# Tuning a nanobody against TusA

The surface covered by this nanobody is mostly β-strand, bordered by part of a helix and the target's N-terminal tail, and it mixes hydrophobic side chains with charged ones. It belongs to tRNA 2-thiouridine synthesizing protein A (TusA, or SirA) from Nitrososphaerota. Every structure and binding effect described here is computed, not measured.

Target sequence: MNFFLKIDQSLDVKGLVCPIPVLKTKQFISKMESGQVLEISATDPASKEDIPAWANRVGHEIIEVKEEDNHLKFILRKK

Starting nanobody: QVQLQESGGGLVQPGSSLRLSCAASGFNFGWAAMAWVRQAPGKGPEWVSSISYNGLSTWYATSVKGRFSISRDNPSKTLYLQMNSLRPEDSAVYYCARQTFRRSENEKPYRGQGTQVTVSS

This is the structural model for those sequences.
């Protein structure tokens, strides 16, 4: 079932603004196990750049970035 | 609307190489994870390979690892699969698809019409 990647955890940071979405993502993922997949939902437009930039700097894998009608979704895999 | 069109298949001998292409439109290709799936007659679909939105992470089924290479060119909205050292068991219709992240009871993975690969001596 590798075509269907399991989402292990979801984090909702909709309604929060820079820098809170990145900070909460950092806190949340620190408690996850390596290789686990995190779905993040955000509404602040700054998150479109901020979350991938932070993840790349730390070494987490951003698998997908998706714009939905009202918010952004990120699929991230912890290193 | 999402459109995916695969090409590059053919009839080849064992040990040959083929490069598949997939032209994509109707969605934000550069932010989507993509996959190749294959289906042999009378069998269910088999995942082959996946690639992250920016191409920096790739994943392969054990049966093709080391022989197949997935890649993408985001400016041209094109996904590729380089298939080397082809074997008869690689014979199938190959489809490109958007990667899915949880099972959907209502959704089949969107895919194109596929391109036939036949490996026969």
């Amino acid at each position: 079932m590798n075509f269907f990647l399991k989402i292990d955890q979801s984090l909702d940071v909709k309604g929060l603004v820079c820098p809170i979405p990145v900070l909460k993502t950092k806190q949340f993922i620190s408690k996850m196990e390596s290789g686990q997949v995190l779905e993040i939902s955000a509404t602040d437009p700054a998150s479109k750049e901020d979350i991938p930039a932070w993840a790349n700097r730390v070494g987490h894998e951003i698998i997908e970035v998706k714009e939905e009608d009202n918010h952004l979704k990120f699929i991230l895999r912890k290193k | 609307q999402v459109q995916l069109q695969e090409s590059g298949g053919g009839l080849v001998q064992p040990g040959s190489s083929l490069r598949l292409s997939c032209a994509a439109s109707g969605f934000n290709f550069g932010w989507a994870a993509m996959a190749w799936v294959r289906q042999a007659p009378g069998k269910g679909p088999e995942w082959v390979s996946s690639i992250s939105y920016n191409g920096l992470s790739t994943w392969y089924a054990t049966s093709v690892k080391g022989r197949f290479s997935i890649s993408r060119d985001n400016p041209s909205k094109t996904l590729y699969l380089q298939m080397n050292s082809l074997r008869p068991e690689d014979s199938a219709v190959y489809y490109c698809a958007r990667q899915t992240f949880r099972r959907s009871e209502n959704e089949k993975p969107y895919r194109g019409q596929g391109t036939q690969v036949t490996v026969s001596s």

Residues are numbered sequentially along each chain, not by an antibody scheme. Each mutant is built on and compared with the reference, meaning the best design so far.

## 1. A33G/W59R

The mutations remove a methyl group from binder A33 in CDR1 and replace aromatic W59 in CDR2 with arginine. The starting design has no reliable placement on the target, so its contacts are unknown.

The modelled interaction loses strength against the reference. The mutant cannot be placed either, which leaves the loss unexplained, and both mutations are dropped.

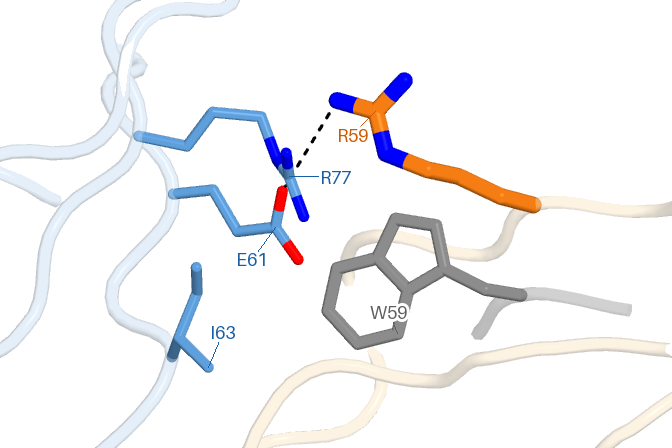
Binder W59R near target E61, I63 and R77, with the old side chain gray, the new one orange and target residues blue. The close-ups each come from a single predicted structure, whose polar contacts are dashed; only those that persist from model to model count as bonds in the text.

## 2. A33I/R102L

Binder A33 grows into a branched side chain, while R102 in CDR3 trades its charge for leucine. Neither has known partners.

Predicted affinity seems lower than that of the reference. No dependable binding geometry emerges to suggest why, and the starting design stays.

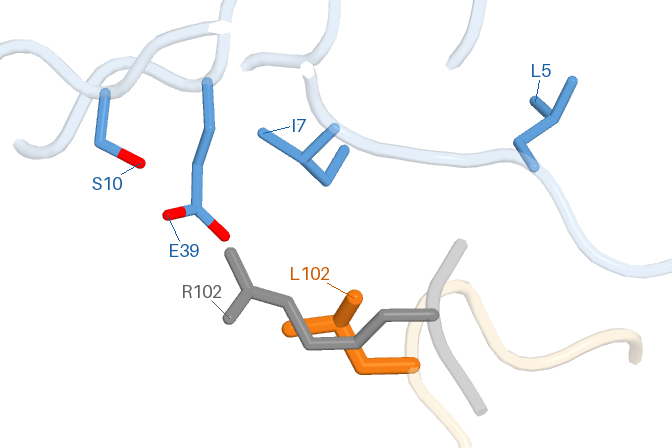
Binder R102L with target L5, I7, S10 and E39.

## 3. R98K/F101L

In the binder's CDR3, still without assigned contacts, R98K keeps a positive charge and F101L keeps a hydrophobic side chain.

By prediction, this mutant probably binds less strongly, and it is set aside. Its position on the target is too uncertain to blame either mutation.

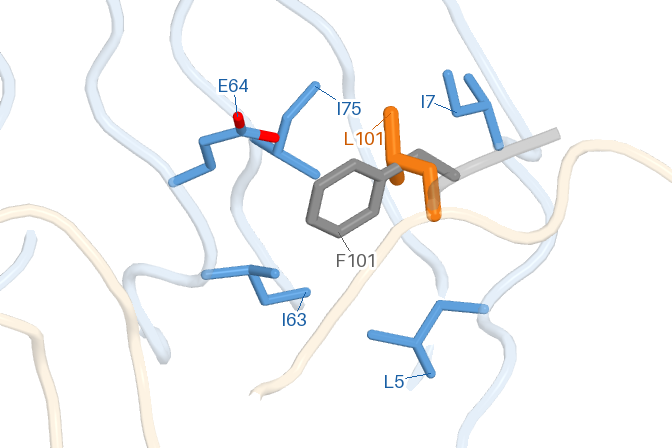
Binder F101L among target L5, I7, I63, E64 and I75.

## 4. A97M/T100W

Two small binder residues in CDR3, A97 and T100, become large and hydrophobic. What they originally touch is unresolved.

Computed binding worsens with A97M/T100W. Again there is no trustworthy complex to interpret, and the reference is unchanged.

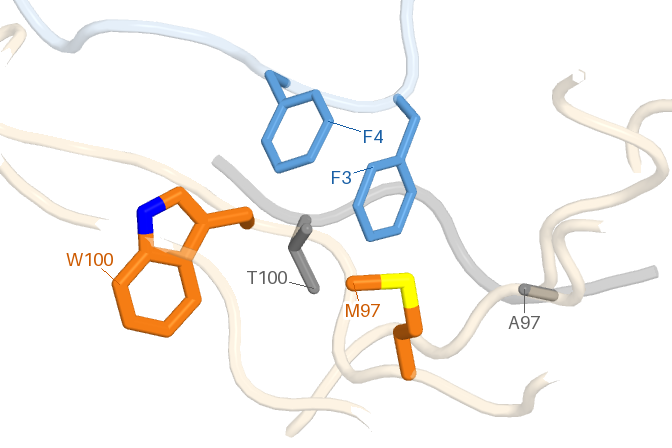
Binder A97M/T100W beside target F3 and F4.

## 5. W31F/F101I

Binder W31 in CDR1 becomes a smaller aromatic, and F101 becomes a branched aliphatic. Neither old side chain has defined contacts.

If W31F/F101I goes ahead, the reference is expected to be outperformed, so both mutations are carried forward.

The complex can now be modelled with confidence. Binder F31 rests against target K48, V65 and E67, with a main-chain hydrogen bond to V65. Binder I101 nestles among target L5, I7, E64 and I75, a largely hydrophobic patch. The smaller side chains may fit better, and isoleucine favors an extended backbone, but the two contributions cannot be separated.

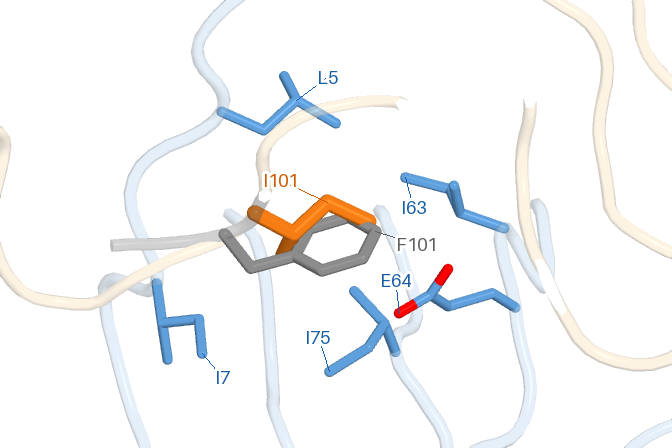
Binder F101I among target L5, I7, I63, E64 and I75.

## 6. N28Y/R103Q

Binder N28 in CDR1 hydrogen-bonds to target E67, while binder R103 in CDR3 lies against target I7 and hydrogen-bonds to S10. The mutations enlarge the first and neutralize the second.

The computed binding call is a large loss, and the reference stands. The mutant has no settled position. Disrupting either hydrogen bond could be responsible, since both replacements change the reach of the polar group.

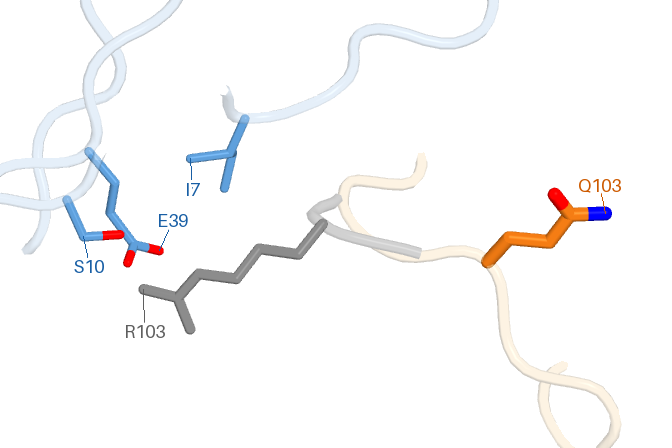
Binder R103Q, overlaid on the reference pose, with target I7, S10 and E39.

## 7. Y53F

Binder Y53 in CDR2 contacts target I62, E64 and V65, and its backbone pairs with that of target I63. Phenylalanine removes only the hydroxyl.

The predicted interaction loses a great deal of strength, so Y53 stays. The mutant cannot be placed reliably. The contacts do not explain this, because phenylalanine could make the same backbone bond, but the single mutation suggests that the hydroxyl matters.

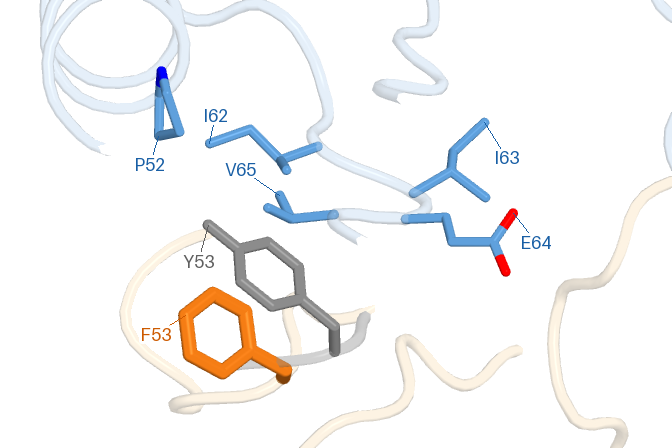
Binder Y53F with target P52, I62, I63, E64 and V65.

## 8. A33Y/R102Q

Binder A33 sits against target I63, with a backbone hydrogen bond to E64. Binder R102 pairs its main chain with target L5 and I7. One gains a ring and the other loses its charge.

Modelled affinity appears far lower, and neither mutation is kept. No clear binding mode remains. Glutamine could preserve the backbone pairing, so crowding by binder Y33 is a plausible cause, though it is not tested alone.

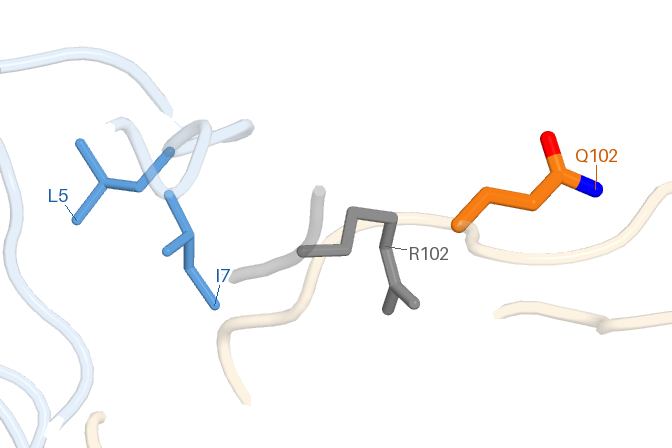
Binder R102Q, overlaid on the reference pose, with target L5 and I7.

## 9. S57N/R102Y

Binder S57 in CDR2, which only grazes target E61, becomes asparagine. Binder R102, held to target L5 and I7 through its backbone, becomes tyrosine.

This mutant probably binds more strongly, according to the prediction, and becomes the reference.

Binder N57 makes fuller contact with target E61. Binder Y102 keeps the backbone bonds and adds packing against target F4 and L5, nonpolar neighbors that should suit a ring better than a charge. Either mutation, or both, may supply the gain.

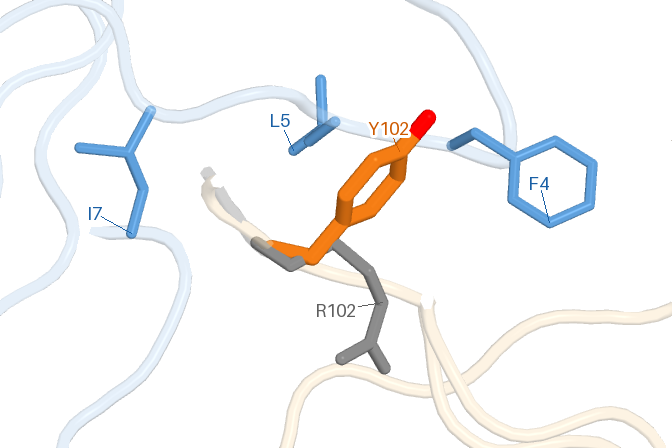
Binder R102Y beside target F4, L5 and I7.

## 10. F31L/Y102I

Two binder rings become aliphatic: F31, which touches target K48, V65 and E67, and Y102, which leans on target F4 and L5.

Predicted binding worsens with F31L/Y102I, so both rings are retained.

The backbone bonds survive, but binder L31 no longer reaches target K48, and binder I102 loses the packing against target F4 and L5. A new contact between binder S50 and target M1 apparently fails to compensate. The rings likely cover surface that shorter side chains cannot.

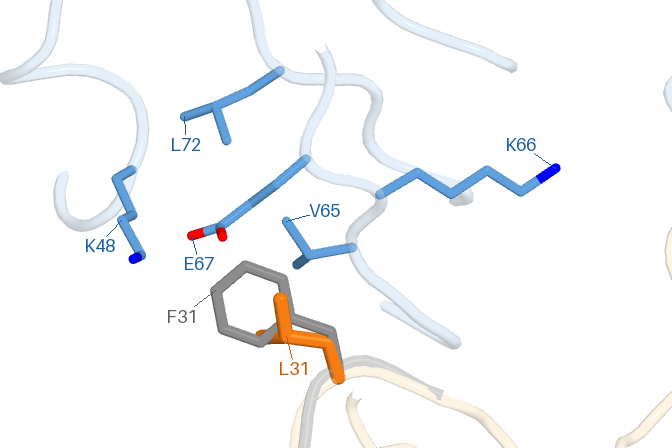
Binder F31L with target K48, V65, K66, E67 and L72.

## 11. S52V/Y53I

In CDR2, binder S52 touches target I63, and binder Y53 lies across target I62, E64 and V65. Both become β-branched and hydrophobic.

If this pair goes ahead, the reference is predicted to be much the better binder, so it is kept. The mutant's placement is uncertain. Like Y53F, it lacks the tyrosine hydroxyl, which may be enough, although binder V52 could also interfere.

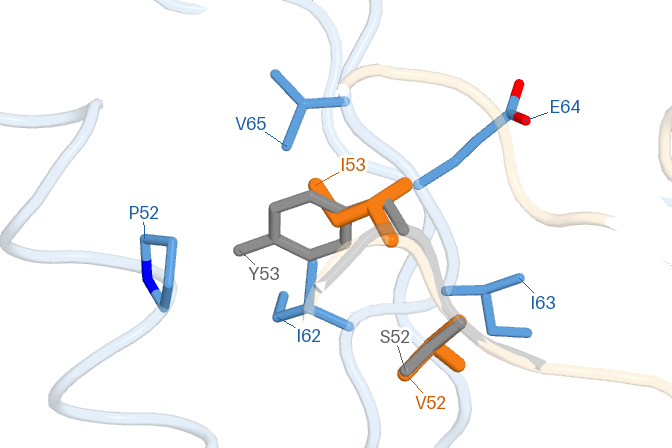
Binder S52V/Y53I, overlaid on the reference pose, with target P52 and I62 through V65.

## 12. A97V/Y102V

Valine replaces both binder A97, which contacts target F3, and binder Y102, which covers target F4 and L5.

The modelled verdict on binding is a large loss, and the mutant is discarded. Without a credible complex, the reasons are tentative: valine may crowd target F3 from binder position 97 while being too short to replace the ring at 102.

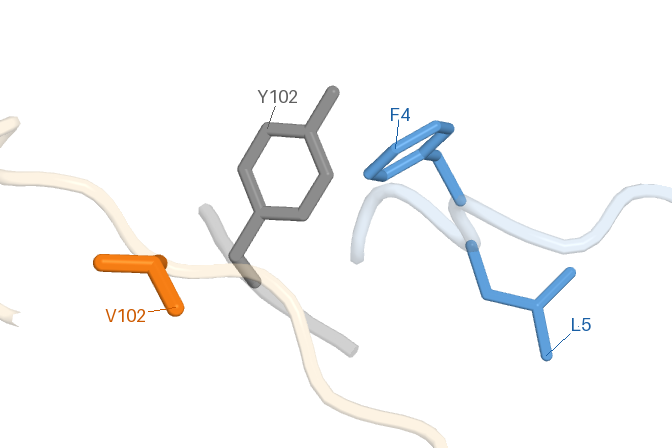
Binder Y102V, overlaid on the reference pose, with target F4 and L5.

## 13. R98H

Binder R98, in only glancing contact with target F3 and E64, becomes a shorter, mostly neutral histidine.

The computed interaction is far weaker than that of the reference, so R98 stays. The binding geometry becomes unclear, which such light contacts hardly explain. Arginine may support the shape of CDR3, an idea compatible with the earlier loss for R98K/F101L.

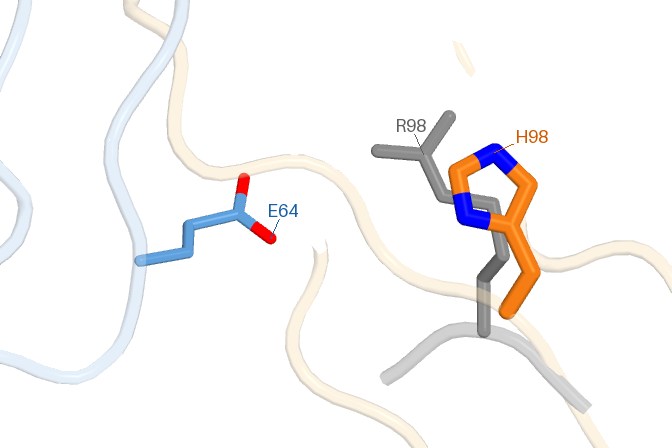
Binder R98H, overlaid on the reference pose, with target E64.

## 14. T100I

Binder T100 pairs its backbone with target F3 and L5 and sits against F3 and F4. Isoleucine keeps the β-branch but replaces the hydroxyl with an ethyl group.

Predicted affinity appears far higher, and T100I joins the reference.

Binder I100 has the same partners, so the likely gain is in contact quality: a nonpolar side chain suits the target's phenylalanines and avoids the cost of burying a hydroxyl. The improvement comes even though binder R103 now lies near the like charge of target K73.

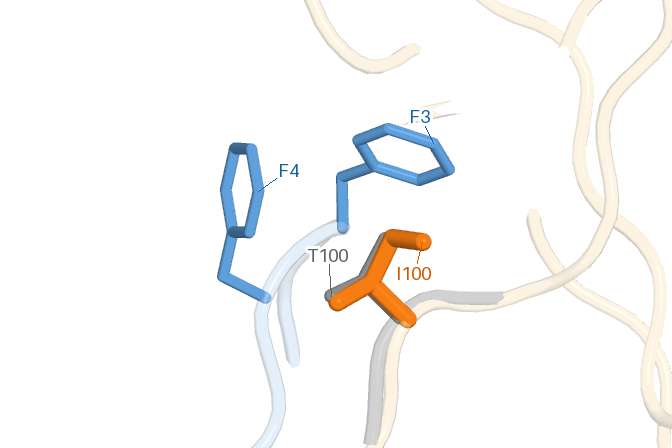
Binder T100I beside target F3 and F4.

## 15. A97N/Y102W

Binder A97, against target F3, becomes larger and polar. Binder Y102, now touching target F4, L5 and K6, takes a bulkier ring system.

The prediction is that this mutant probably binds far less strongly, and the reference remains. No convincing arrangement is found. As with valine, binder position 97 may lack room, but both mutants also alter 102, so the cause stays open.

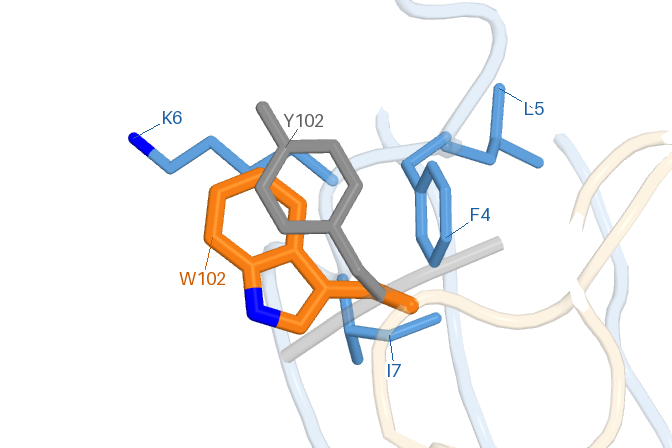
Binder Y102W with target F4, L5, K6 and I7.

## 16. F31N/A33F

Binder F31, against target K48, V65 and E67, becomes a small polar residue. Binder A33, next to target I63, gains a ring.

Modelled binding worsens sharply, and neither mutation is adopted. The mutant lacks a reliable placement. Lost packing at binder position 31 and crowding at 33 would both fit earlier results.

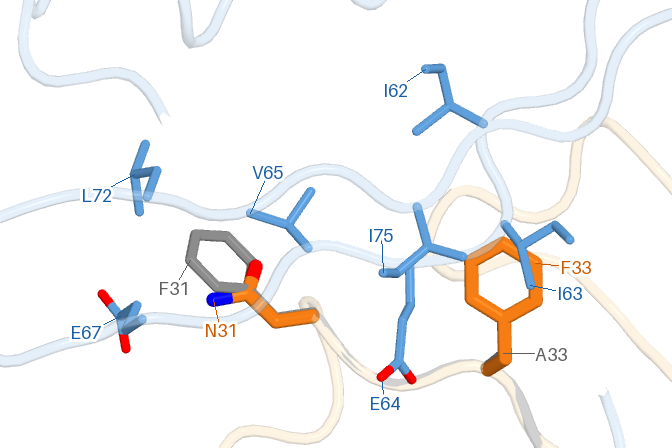
Binder F31N/A33F, overlaid on the reference pose, with target residues including I63, E64, V65 and E67.

## The resulting design

The best design carries W31F/S57N/T100I/F101I/R102Y. It has a confidently modelled interface and is predicted to bind far better than the starting nanobody.

Final sequence: QVQLQESGGGLVQPGSSLRLSCAASGFNFGFAAMAWVRQAPGKGPEWVSSISYNGLNTWYATSVKGRFSISRDNPSKTLYLQMNSLRPEDSAVYYCARQIIYRSENEKPYRGQGTQVTVSS

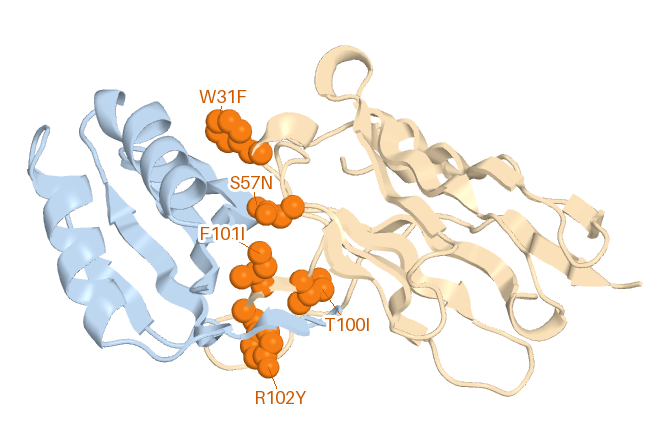
The final complex, with the target pale blue, the binder pale orange and side chains that differ from the start as orange spheres.

## What this target wants from a binder

The predictions favor backbone pairing reinforced by nonpolar packing. CDR3 runs along target F3 to I7, where the clearest preference is for hydrophobic, β-branched isoleucine at binder position 100. Paired mutations also support isoleucine at 101 and tyrosine at 102. Target F3 is enclosed by binder A35, V37, W47, A97, Q99, I100 and P109, so the framework contributes too.

Along target E61 to E67, the favored binder has phenylalanine at 31 and tyrosine at 53, with N57 and W59 meeting target E61. Polar side chains complete the modelled interface: binder N28 hydrogen-bonds to target E67, and binder R103 forms a salt bridge with target E39.

The predictions argue against removing the hydroxyl of binder Y53 or replacing R98, despite its sparse contacts. Less directly, because the mutations come in pairs, they discourage enlarging binder A33 or A97, giving up the rings at 31 and 102, and disturbing N28 and R103.